Edits to a nanobody against a bacterial antibiotic biosynthesis monooxygenase

The starting design is a nanobody that sits against strands, loops and helices of a bacterial antibiotic biosynthesis monooxygenase. Every structure and binding effect described here is predicted by computation, not measured.

Starting nanobody: EVQLVESGGRLVRTGGSLRLSCAASGFTVRDYMMGWFRQAPGKEREVVAAISPRSGNTWHADSVKGRFTISRDNAKNTVYLQMNSLKPEDTAVYYCAAHVVDRRTGWSDLYWGQGTQVTVSS

Target: MKKMSITVSVSMQVSDFDEWKTMFDSRKSDREEAGINARAYRNVDEPNNACAIGTALSKEVFVSFFSQPVMQEALKNAGVLGPPEIKFLEEA

Backbone model:
């Protein structure tokens, strides 16, 4: 049996990391609805650079979730400045 | 131990219908994202449908939208794929998949069944 989940890295500049983290935590159920299991990370060299790293069923399902207007509004409300940098990764 | 067993694949004529079943054990299907993938000969495995944990909201790939419907029966711990208006290009091995938390790592990954063959004849 071959495992084929996708790892997704989302890097964001945020106005206030603690406010972003609170919003990130409050949306755990929404991520679970899309089958996304993610953790939050803080760039030790740039404290208002937040990263979410997680796994999803597929790239296609993640893109469908991330593109929803409600998700785009959530990023804005969390203080995300500019477009997130998204990478779709596989374990090497 | 996570196990997924697909059944119901068979030969069917173009325009026909078929229902696939995926019996799950070792976890509760309601609690995790479940999906159906397919792999035709010489092609990469592709996702065709997914169903959200708890709410049961569904997603379908454009190539099957309106023809295939994913569903689940939580009491039977089983996920289904209803396939209507079948076409020869739907011929593939169909795999059930579960996106389940790995207790050792705390991350989720995909677990697969053995697959069930669907063949659509002209």
């Amino acid at each position: 049996m071959k495992k084929m989940s996708i790892t997704v890295s989302v890097s964001m500049q945020v106005s206030d990391f603690d406010e972003w983290k609170t919003m990130f935590d409050s949306r755990k159920s929404d991520r679970e609805e899309a089958g996304i299991n993610a953790r939050a990370y803080r760039n030790v060299d740039e404290p208002n650079n937040a990263c979410a790293i997680g796994t999803a069923l597929s790239k296609e399902v993640f893109v469908s979730f991330f593109s929803q207007p409600v998700m785009q509004e959530a990023l804005k409300n969390a203080g995300v400045l500019g477009p997130p940098e998204i990478k779709f990764l596989e374990e090497a | 131990e996570v196990q997924l067993v697909e059944s119901g694949g068979r030969l069917v004529r173009t325009g026909g219908s078929l229902r696939l079943s995926c019996a799950a054990s070792g976890f509760t299907v309601r609690d995790y994202m479940m999906g159906w993938f397919r792999q035709a000969p010489g092609k990469e495995r592709e996702v065709v449908a997914a169903i959200s944990p708890r709410s049961g909201n569904t997603w379908h790939a454009d190539s099957v939208k309106g023809r295939f419907t994913i569903s689940r029966d939580n009491a039977k711990n089983t996920v289904y794929l209803q396939m209507n208006s079948l076409k020869p290009e739907d011929t593939a091995v169909y795999y059930c998949a579960a996106h389940v938390v790995d207790r050792r790592t705390g991350w989720s990954d995909l677990y697969w069944g053995q697959g069930t063959q669907v063949t659509v004849s002209s």

Numbering is sequential along each chain. In the binder's CDR3, W107 lies on target R39 and I53 to T55, and H99 on target T55 to L57. Binder M33, F37 and L110 also gather around target L57, while CDR2 meets the target's acidic E32 and E33. Each mutant is compared with the parent sequence, the best design so far.

The mutant D31S with V101K ranks better and becomes the parent sequence. Binder position 31 has no stable target contact, and position 101 only grazes target N37 as either valine or lysine, so the contacts do not explain the gain.

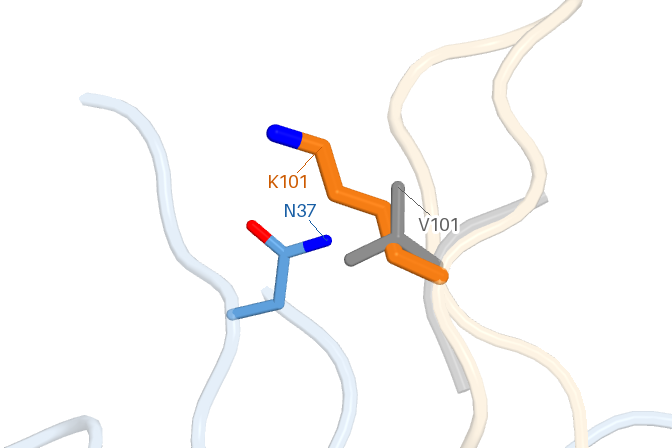
V101K beside target N37, with the old side chain gray, the new one orange and the target blue. The close-ups each come from a single predicted structure, whose polar contacts are dashed; only those that persist from model to model count as bonds in the text.

A50L with Y111D is predicted to bind far worse, and the mutant cannot be placed reliably on the target. Binder A50 only brushes target L57 and V61, and Y111 has no lasting contact. Leucine may crowd the interface, but the added charge could also be responsible.

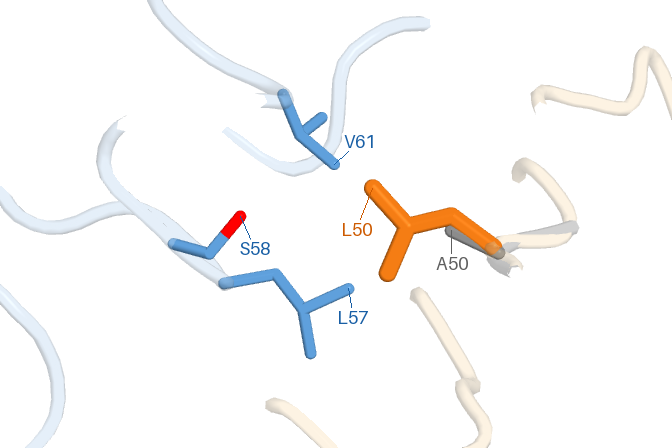
A50L laid onto the parent's pose, near target L57, S58 and V61.

With S108G and L110Q, the modelled interface improves, and both edits are kept. Binder Q110 preserves leucine's packing against target S5 and L57 and adds a hydrogen bond to the L57 backbone. G108 gives up serine's bond to target N37, while its backbone bonds to target S5 and T55. Binder W107 gains packing on T55, though H99 and G106 lose hydrogen bonds. Glutamine's amide and glycine's flexibility may together improve the loop's fit.

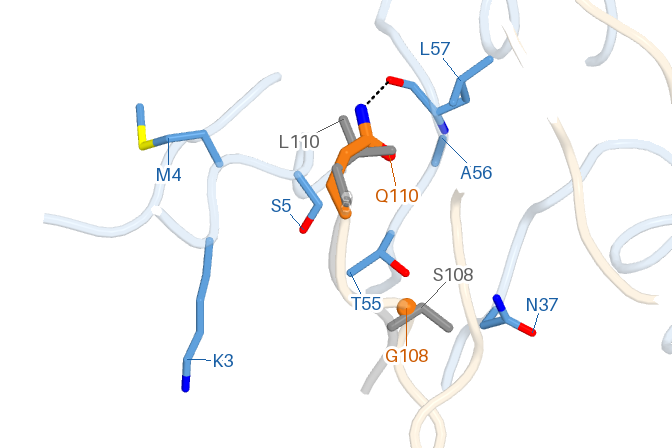
S108G and L110Q with target S5, N37, T55 and L57.

P53H with S55Y ranks far worse. Both new residues lie against target E33, but serine's side-chain hydrogen bond to it gives way to a backbone bond, and binder S52 loses its bond to the E33 backbone. Other bonds form, yet CDR2 may fit less well with bulkier residues and no proline.

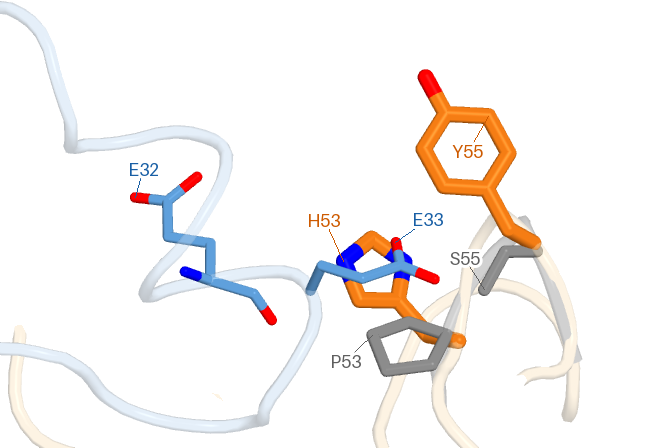
P53H and S55Y beside target E32 and E33.

For R104E with G108Y, predicted affinity is much lower. Binder position 104 loses its slight contact with target R39. Y108 rests on target N37 but lacks glycine's backbone bonds to target S5 and T55, and binder K101 and W107 lose some packing. The ring may push CDR3 out of position.

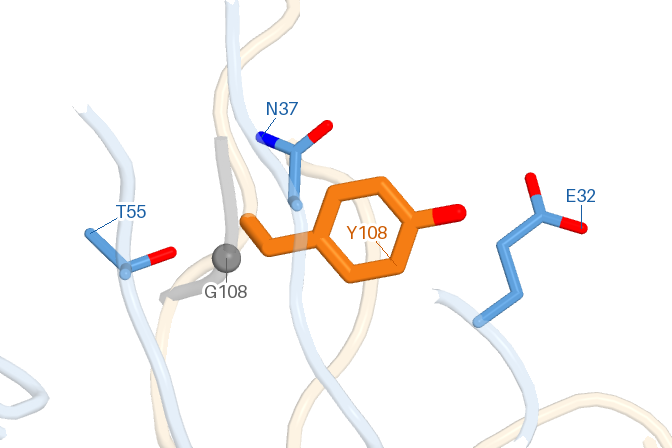
G108Y with target E32, N37 and T55.

T28A with D102N is superior by the score and is carried forward. Neither binder position contacts the target steadily before or after, so the contacts leave this gain unexplained.

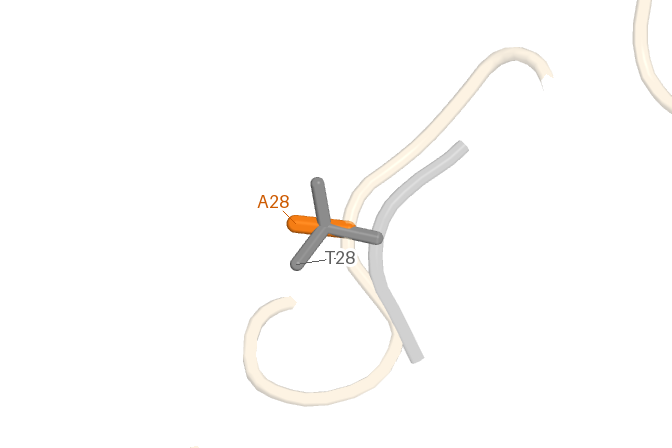
T28A, with no target residue near enough to draw.

Under H99S with Y111W, the modelled interface deteriorates sharply. In the parent sequence, H99 hydrogen-bonds to target T55 and packs along T55 to L57, whereas the short serine scarcely reaches the target. W111 loses tyrosine's faint contact with target M1, and binder W107 loses a hydrogen bond to the target I53 backbone. A gap at position 99 is a plausible cause.

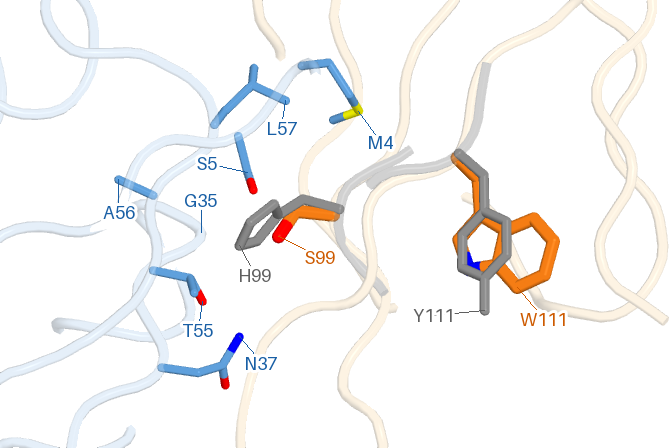
H99S and Y111W, with target residues including T55, A56 and L57.

K101H with Q110V is far inferior by the score. In the parent sequence, K101 forms a salt bridge with target E32, despite lying near the like-charged target K28; histidine keeps only the packing on target N37. V110 packs against target M4, S5 and L57, but its side chain cannot bond to the L57 backbone. Either polar loss could matter.

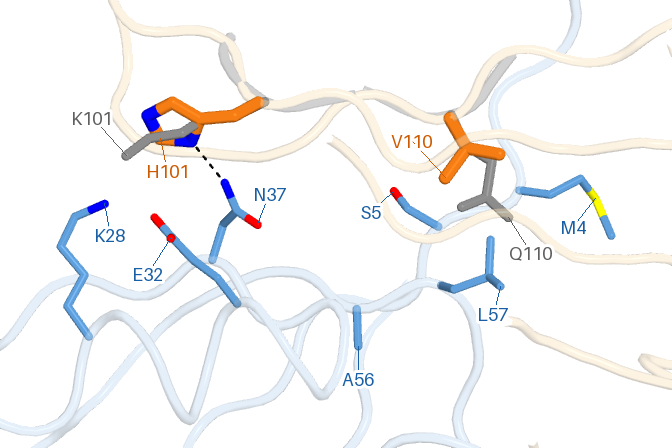
K101H and Q110V with target S5, K28, E32, N37 and L57.

G35S with Y111T ranks much worse and yields no dependable pose. Binder G35 just touches target L57, as Y111 does target M1. There may be little room for a side chain at binder position 35, although such light contacts cannot establish the cause.

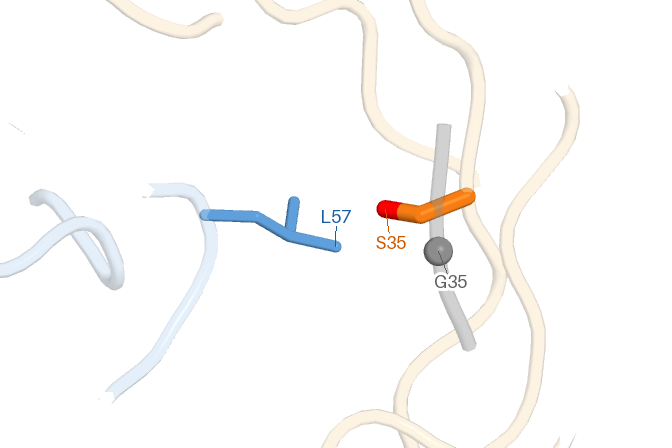
Binder G35S near target L57.

H99L with Q110F is predicted to bind much worse. Both new residues pack against target L57, but the hydrogen bonds to target T55 and the L57 backbone disappear, as does binder W107's bond to target I53. Extra hydrophobic contact with target M4 apparently does not compensate.

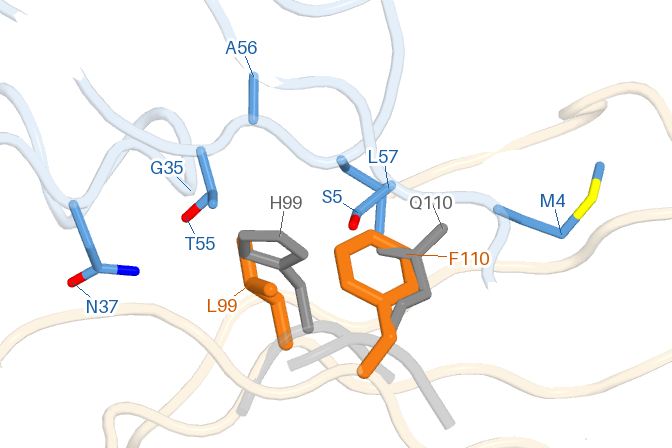
H99L and Q110F with target M4, S5, T55 and L57.

M33V with K101T gives far lower predicted affinity. Binder V33 still meets target A34 and G35 but falls short of L57. T101 gains a hydrogen bond to target N37 and forfeits the E32 salt bridge. These losses seem to outweigh new salt bridges from binder R54 to target D30 and E33.

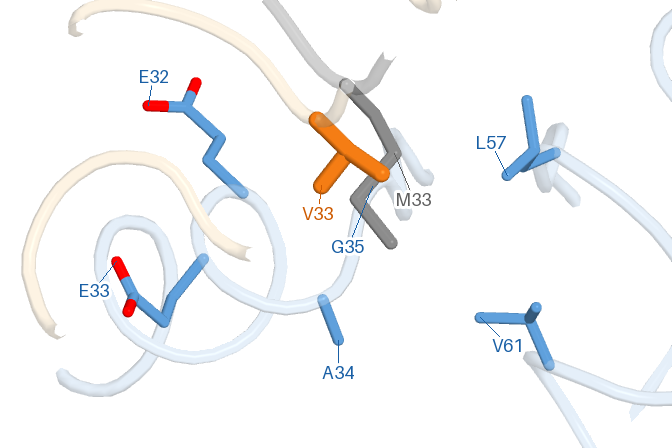
M33V with target A34, G35 and L57.

M33L with Y111W ranks far worse. Leucine retains methionine's target partners, A34, G35 and L57, and W111 settles against target M1. However, binder K101 loses its bridge to target E32 and W107 its bond to target I53, suggesting that the altered shapes disturb CDR3 indirectly.

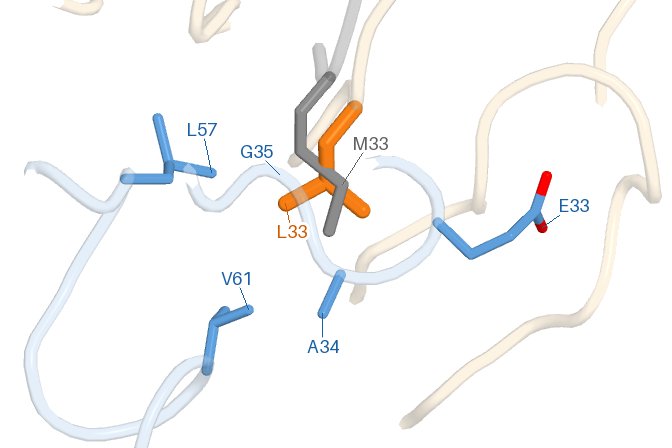
M33L among target A34, G35, L57 and V61.

With R54K and H99Y, the modelled interface deteriorates greatly. Binder K54 engages target E33 more closely than arginine does, and Y99 hydrogen-bonds to target G35, N37 and T55. Yet histidine's packing on target L57 is lost, along with binder W107's bond to target I53. Additional hydrogen bonds evidently need not mean a better fit.

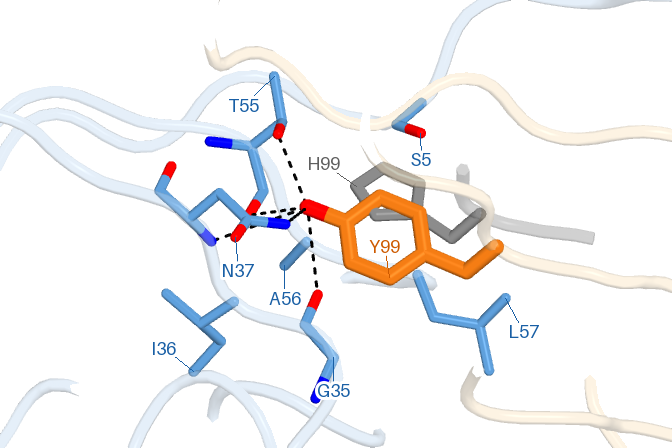
H99Y with target G35, N37, T55 and L57.

P53Y with Q110I is much inferior by the score. Isoleucine keeps glutamine's packing but not its bond to the target L57 backbone. Y53 extends from target E33 onto E32, while binder S52 loses its bond to the E33 backbone and W107 leaves target R39. Either loop could account for the decline.

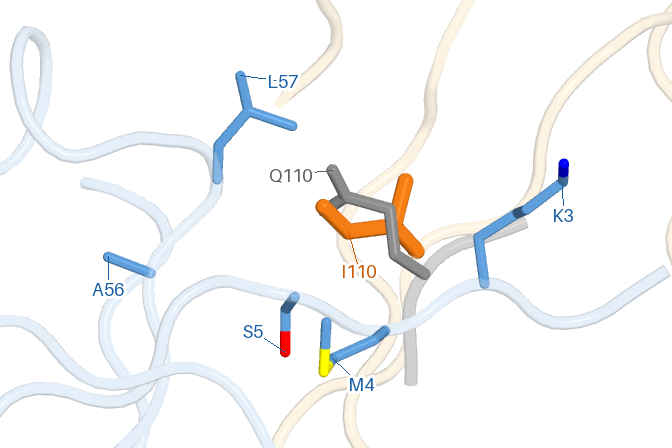
Q110I beside target S5, A56 and L57.

For G35M with W107V, predicted affinity is far lower, and no reliable pose emerges. Valine probably cannot cover the strand surface that tryptophan spans at target R39 and I53 to T55. Methionine also adds bulk where binder G35 skims target L57.

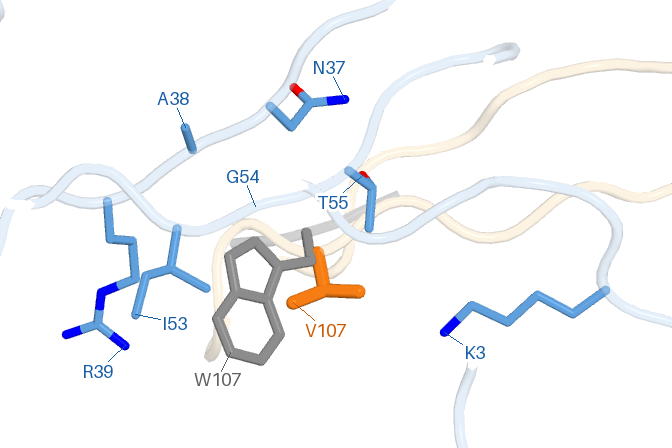
W107V with target R39, I53, G54 and T55.

G35F with P53S is predicted to bind far worse, and its placement is uncertain. Phenylalanine may be too large for glycine's place near target L57, while serine removes the rigid ring that rests on target E33.

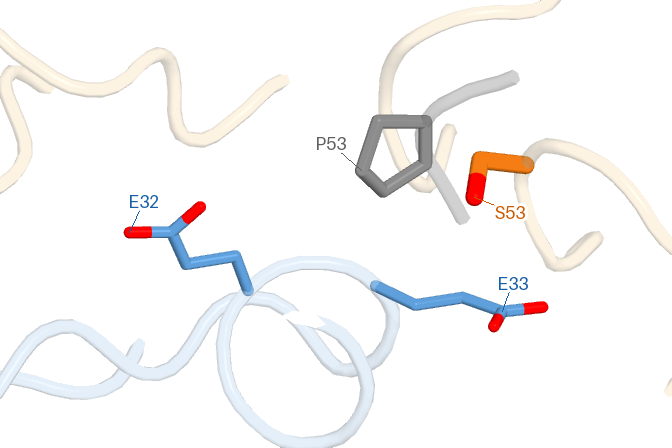
P53S near target E32 and E33.

P53G with D109L ranks much worse. Glycine hardly reaches target E33, and binder position 109 trades a glancing contact with target K3 for one with S5. Binder S52 and W107 lose their bonds to the target backbone, and W59 leaves target V61, consistent with a loosened interface.

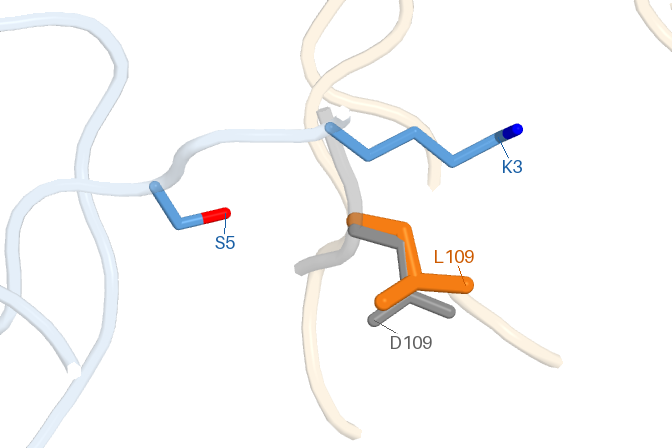
D109L beside target K3 and S5.

The best design overall carries T28A, D31S, V101K, D102N, S108G and L110Q. It ranks far better than the starting design, and its interface is predicted with confidence.

Final nanobody: EVQLVESGGRLVRTGGSLRLSCAASGFAVRSYMMGWFRQAPGKEREVVAAISPRSGNTWHADSVKGRFTISRDNAKNTVYLQMNSLKPEDTAVYYCAAHVKNRRTGWGDQYWGQGTQVTVSS

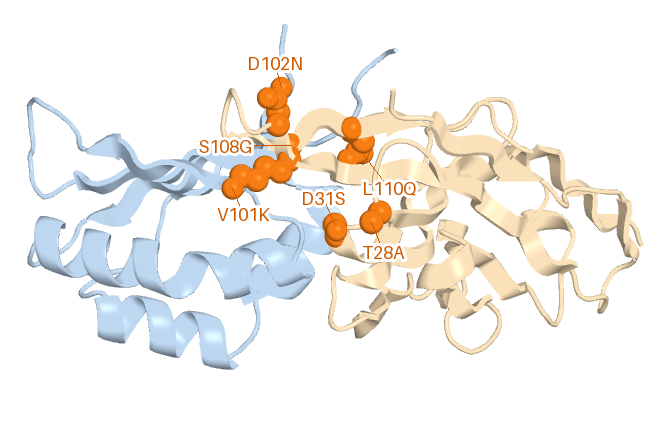
The final complex, with the target pale blue, the binder pale orange and side chains that differ from the start as orange spheres.

Because the edits come in pairs, preferences at single positions remain inferences. The predictions favor a binder that surrounds target L57 while satisfying nearby polar groups: a long, flexible M33, an aromatic F37, H99 bonding to target T55, and Q110 bonding to the L57 backbone. They also favor the broad W107 ring on the target strands, glycine at 108, a positive K101 near target E32, and compact S52, P53 and S55 against target E33. They disfavor mutants with a side chain at binder position 35, extra bulk at 50 or 108, a hydrophobic residue at 110, or replacements of M33, P53 or H99, even when new contacts appear.